Student: How does a binder grip a surface that mixes opposite charges, amides and exposed hydrophobic groups? The target is an RNA polymerase alpha subunit C-terminal domain-containing protein from Prevotella.

Target sequence: MVQGEIELSEEMKQILSTSIYDVGFSRRTINALGNADLRYIKEVVNLTDGQLLRVPNFGRTCLEEVKNYAKEKGLIVGGKY

Starting minibinder, 64 residues: HPMLEKAERMIAEIDKKIAIVDRMIARAKGMPRSKGITKILTTLKNTKNDLHLQRYAIIKMINQ

Structure prediction before any mutation:
């Protein structure tokens, strides 16, 4: 059992293992995340807003795409997954 | 099964291209910094991202 912050269901574990290439992000967002070696949703949502905005070519439009996806799936950008 | 064999061949071809692009990225990273090298790296990484998108599209198709 995970100690600490977030209790993970099996469904949540599957969502976190989703490739960034499978979620319908724009090509700009894919290029920014992939070029930063962020391949899976878990890696992306474990970064804070500020950390993501420091990714080269990752701007506020890209952040909104990630936040919209996270909200749809019940994830929090900057979570501890 | 012929459909799965075709998909496996397509994935294998994409993986060959990713390996080539990765080697080109590694070579470019070993070169002196310049605006030209930076542009080459960006192009190569974008190509790698496109190849990954193609690869996952095939995987999604065979898992439907």
């Amino acid at each position: 059992m995970v100690q600490g912050e977030i209790e993970l269901s099996e469904e949540m574990k599957q969502i976190l293992s989703t490739s960034i290439y499978d979620v319908g992000f724009s090509r700009r967002t894919i290029n920014a995340l992939g070029n930063a070696d962020l391949r899976y949703i878990k890696e992306v949502v474990n970064l804070t807003d500020g950390q993501l905005l420091r990714v080269p070519n990752f701007g506020r439009t890209c952040l909104e795409e990630v936040k919209n996806y996270a909200k749809e799936k019940g994830l929090i950008v900057g979570g501890k997954y | 099964h012929p459909m799965l064999e075709k998909a496996e061949r397509m994935i294998a071809e994409i993986d060959k291209k990713i390996a080539i692009v990765d080697r080109m990225i590694a070579r470019a990273k070993g070169m002196p910094r310049s605006k030209g090298i930076t542009k080459i790296l960006t192009t190569l990484k974008n190509t790698k991202n496109d190849l990954h998108l193609q690869r996952y599209a095939i995987i999604k198709m065979i898992n439907q």

Tutor: It has to cover the greasy groups while offering partners to any polar atoms it takes out of water. All structures and binding effects here come from computation, not measurement. Initially, the binder's second helix lies along the target, meeting residues that include Y21, R27, I30 and N35.

Student: What does N49->M in the binder do?

Tutor: Predicted binding is sharply reduced. Binder N49 hydrogen-bonds to target Y21, N31 and N35 and rests against G34. Methionine gives no reliable pose, plausibly because it cannot replace those bonds.

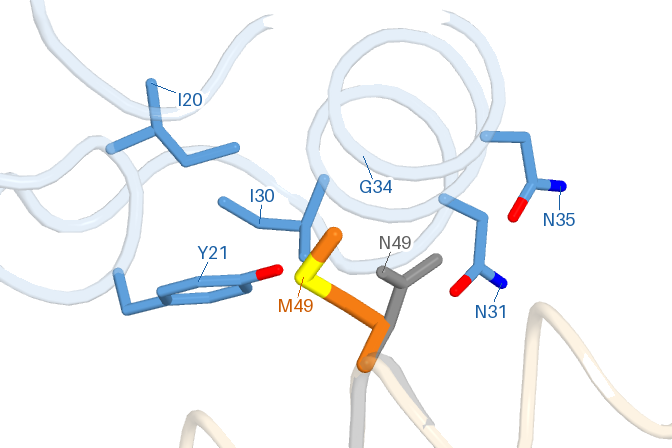
N49->M overlaid on the earlier pose, with the old side chain gray, the new one orange, and target residues including Y21, N31 and N35 blue. Dashes in these pictures mark polar contacts in a single prediction; some don't hold up in repeat predictions, and the text doesn't count them.

Student: And Y56->K?

Tutor: It scores below the start. The binder's tyrosine lies against target S19 and Y21, and a flexible lysine may replace that ring poorly. Its own placement is uncertain.

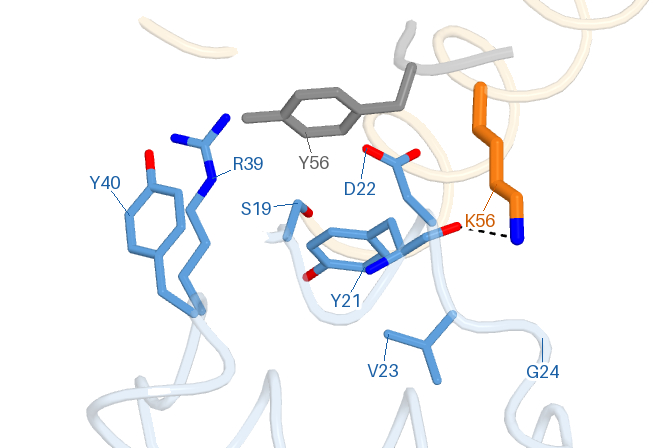
Y56->K near target S19, Y21 and D22.

Student: What about N49->D?

Tutor: That ranks far lower than the start, with no dependable pose. Aspartate keeps asparagine's shape but adds charge and cannot donate hydrogen bonds, which probably suits target Y21, N31 and N35 badly.

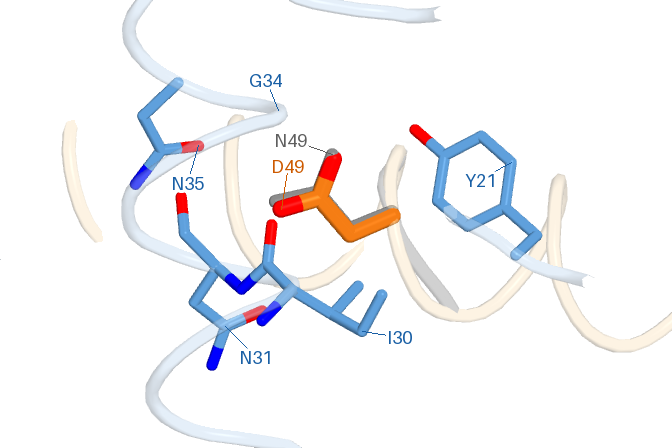
N49->D overlaid on the earlier pose, with target Y21, N31 and N35.

Student: How does L53->W fare?

Tutor: The modelled interaction gets weaker. Binder L53 fits against target Y21 and I30. Tryptophan may be too bulky there, though no trustworthy pose confirms it.

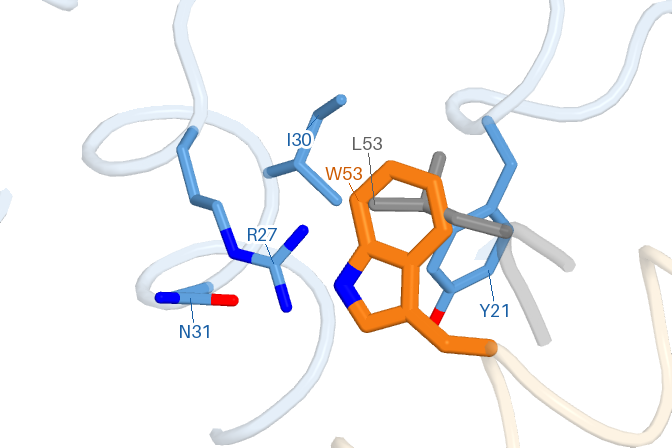
L53->W beside target Y21 and I30.

Student: What happens with N49->T?

Tutor: Predicted binding is about unchanged, so the start remains the running best. Threonine keeps a hydrogen bond to target N31 and touches R27. The pose shifts: binder L53 leaves target Y21 and I30, while binder Y56 trades target S19 for G24. Another small, neutral, polar residue seems tolerable here.

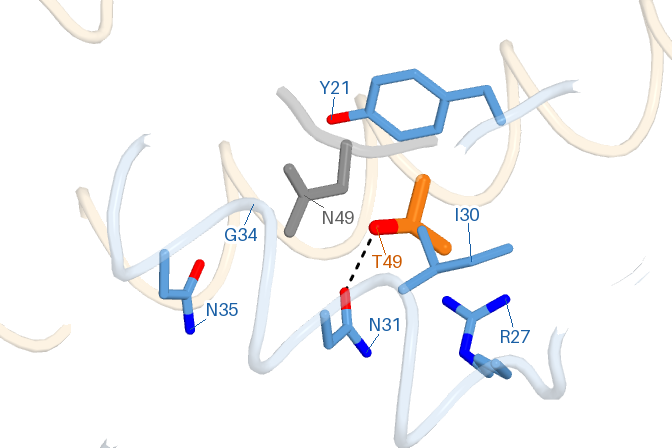
N49->T with target Y21, R27, N31 and N35.

Student: And K39->A?

Tutor: It ranks far higher and becomes the running best. Neither residue at binder position 39 touches the target consistently. Elsewhere, binder N49 gains target I30, binder Y56 moves from target S19 and Y21 toward G24, and binder L53 loses target Y21. Alanine may favor the helix, but the contacts don't explain the gain.

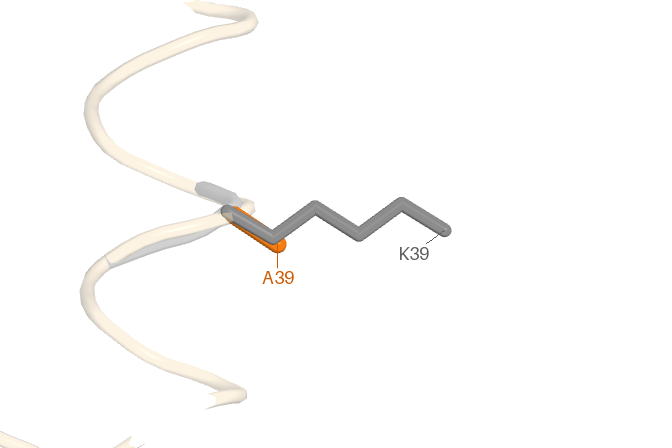
K39->A, with the old binder overlaid on the new pose and no target residue near enough to draw.

Student: With A39 carried forward, what does H52->F do?

Tutor: It is predicted to weaken binding greatly. Binder H52 leans on target Y21, while phenylalanine yields no convincing arrangement. Histidine's smaller size or polar nitrogens may matter more than simply having a ring.

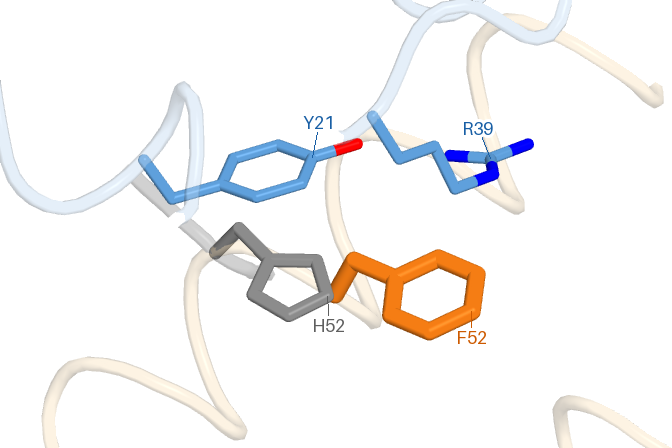
H52->F near target Y21 and R39.

Student: What about N49->Y?

Tutor: It scores far below the running best. The binder's asparagine bonds to target Y21, N31 and N35 and touches I30. Tyrosine has no settled pose; its ring probably carries the hydroxyl too far out to serve those partners.

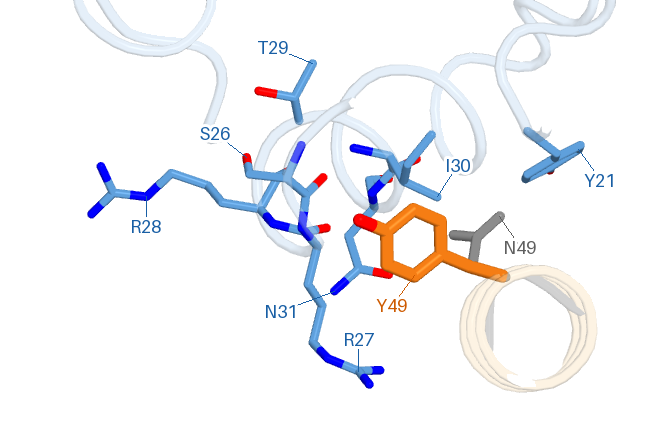
N49->Y overlaid on the earlier pose, with target Y21, R27, I30 and N31.

Student: And Y56->N?

Tutor: Predicted binding is greatly reduced. In the running best, Y56 covers target D22 and G24. Asparagine likely offers too little surface, although its contacts cannot be assigned confidently.

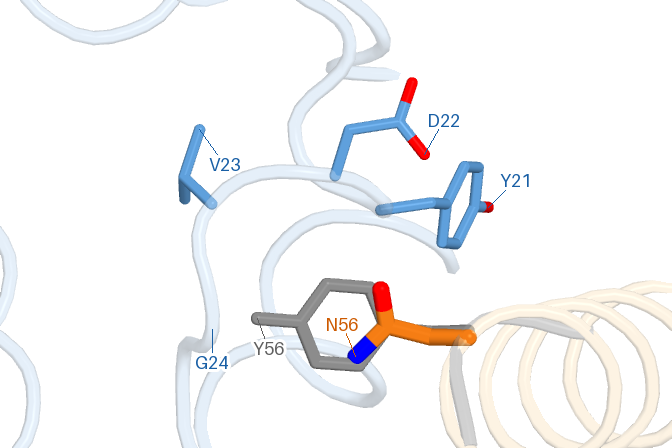
Y56->N overlaid on the earlier pose, with target D22 and G24.

Student: What does reversing a charge with D50->R do?

Tutor: The modelled interaction gets much weaker. Binder D50 forms a salt bridge with target R27. Arginine finds no lasting partner, and the two positive charges may repel.

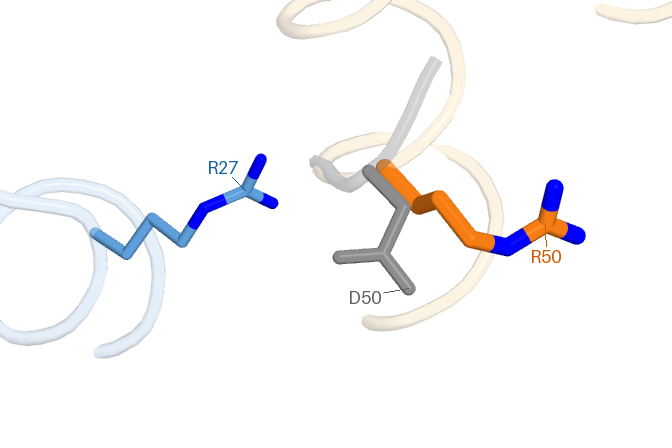
D50->R with target R27.

Student: How about Y56->A?

Tutor: This step ranks far lower. Alanine touches target Y21, as binder L53 now does, and binder K48 is no longer near the like charge of target R39. Apparently none of that repays losing the ring over target D22 and G24.

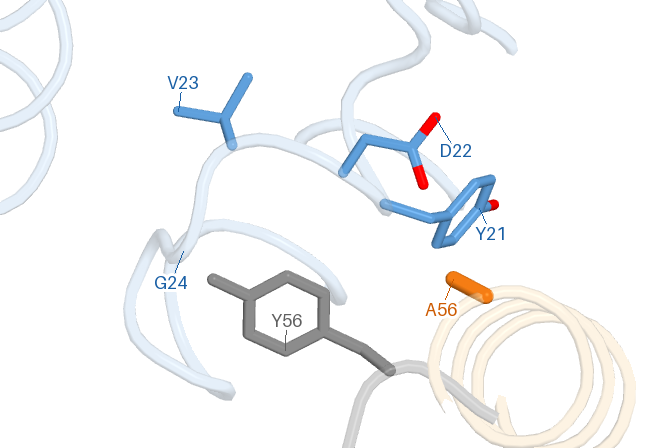
Y56->A beside target Y21, D22 and G24.

Student: And K48->Y?

Tutor: Predicted binding is greatly improved, making this the running best. Binder K48 holds a positive charge near target R39, whereas tyrosine lies against target Y21 and R39 and hydrogen-bonds to the latter. The binder's own D22, on its first helix, also gains a salt bridge to that arginine. Both relieved repulsion and new contacts probably contribute.

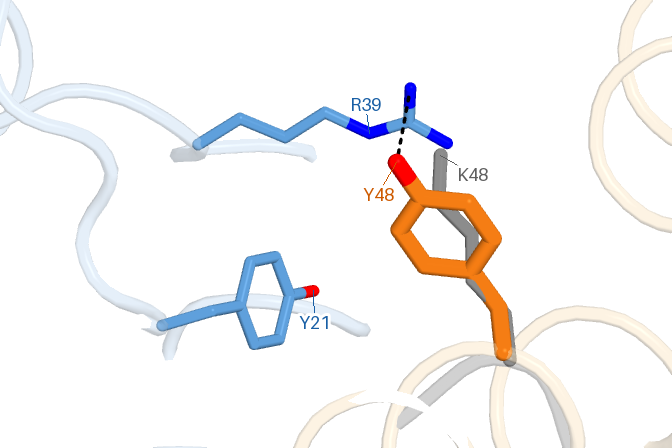
K48->Y with target Y21 and R39.

Student: Keeping A39 and Y48, what does R55->E do?

Tutor: It scores below the running best. Neither side chain makes a persistent target contact, and binder N49 actually gains packing with target Y21 and a hydrogen bond to N31. The contacts leave this loss unexplained.

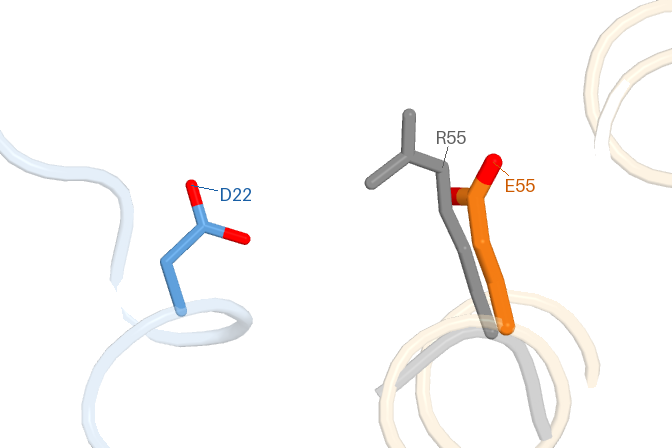
R55->E near target D22.

Student: What about N49->L?

Tutor: It is predicted to weaken binding sharply. Leucine nestles against target R27, I30 and N31 but gives up the hydrogen bonds to Y21 and N35. Binder K45 loses its packing on target N35, binder N46 its bond to that residue, and binder Y48 its packing on target R39. Greasy contact seems a poor substitute for this polar network.

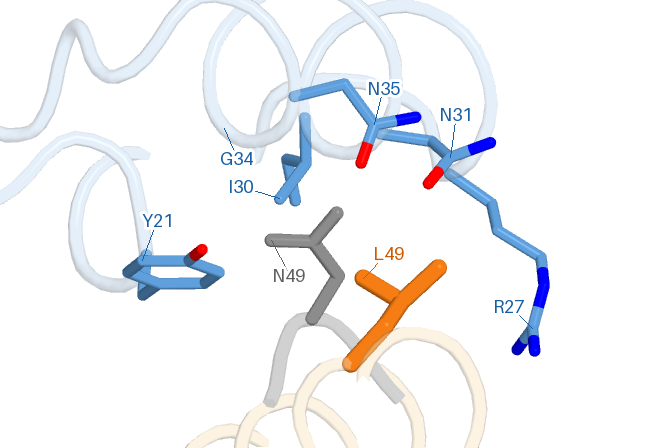
N49->L among target Y21, R27, I30, N31 and N35.

Student: And D50->E?

Tutor: It ranks about level, so the running best keeps D50. Either acid forms the salt bridge with target R27, suggesting that charge matters more than length.

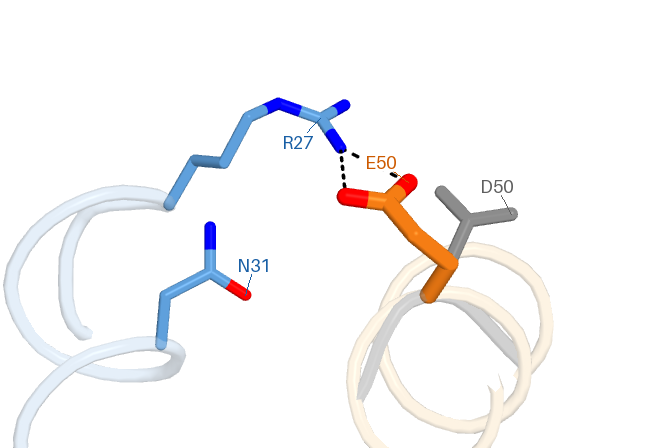
D50->E with target R27 and N31.

Student: How does K45->N fare?

Tutor: The modelled interaction gets far weaker. Binder K45 rests on target N35, hydrogen-bonds to its backbone and forms a salt bridge with target D37. Asparagine keeps only the packing, presumably lacking the reach and charge for the rest.

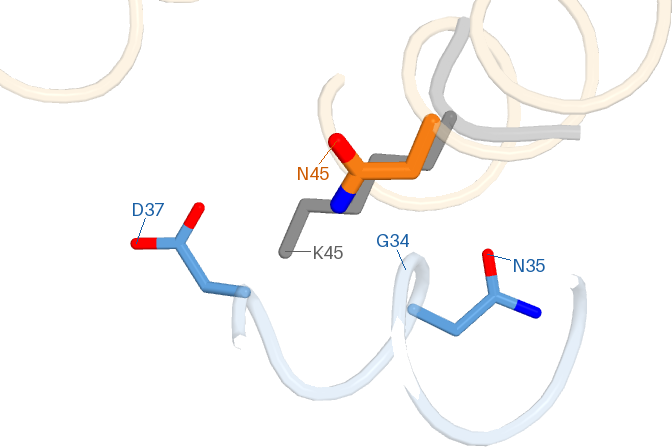
K45->N beside target N35 and D37.

Student: What happens with Y56->T?

Tutor: It scores far below the running best. Threonine hydrogen-bonds to the backbone of target Y21 instead of covering D22 and G24, and binder N49 shifts its packing from target I30 to Y21. The new bond apparently cannot replace the ring's broad surface.

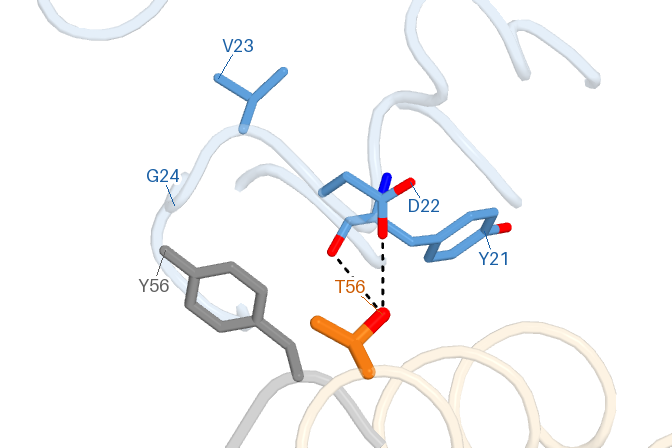
Y56->T with target Y21, D22 and G24.

Student: Which design is best overall?

Tutor: The one carrying K39->A + K48->Y, which ranks far higher than the start and has a confidently predicted interface.

Final sequence: HPMLEKAERMIAEIDKKIAIVDRMIARAKGMPRSKGITAILTTLKNTYNDLHLQRYAIIKMINQ

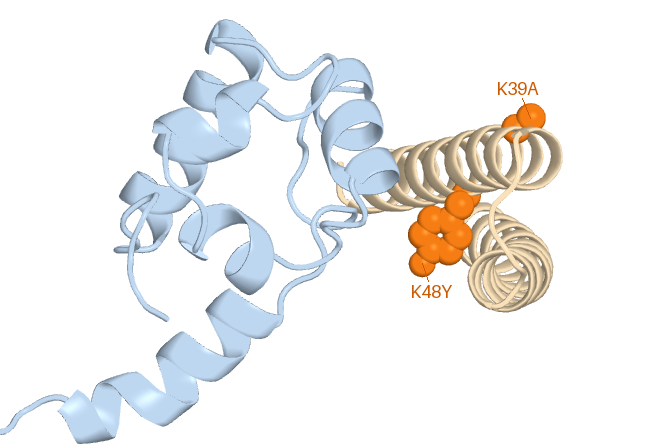
The final complex, with the target pale blue, the binder pale orange, and the side chains from K39->A + K48->Y as orange spheres.

Student: So what does this target want from a binder?

Tutor: The predictions favor a helix with a small, neutral hydrogen-bonding residue at binder position 49. Asparagine there serves target Y21 and N35, with binder N46 also bonding to N35; threonine is tolerated in the starting design. Around it, binder Y48 and H52 cover target Y21, binder L53 meets target R27 and I30, and binder Y56 lies over target D22 and G24.

They also favor matched charges: either acid at binder position 50 for target R27, and lysine at 45 for target D37. The binder's first helix adds D22 for target R39 and K29 for target D37, though no change tests those two. Alanine is favored over lysine at binder position 39, and arginine over glutamate at 55, for unclear reasons.

On the binder, the predictions argue against greasy, bulky or acidic residues at 49, phenylalanine at 52, tryptophan at 53, losing the ring at 56, and positive charges facing the target's arginines.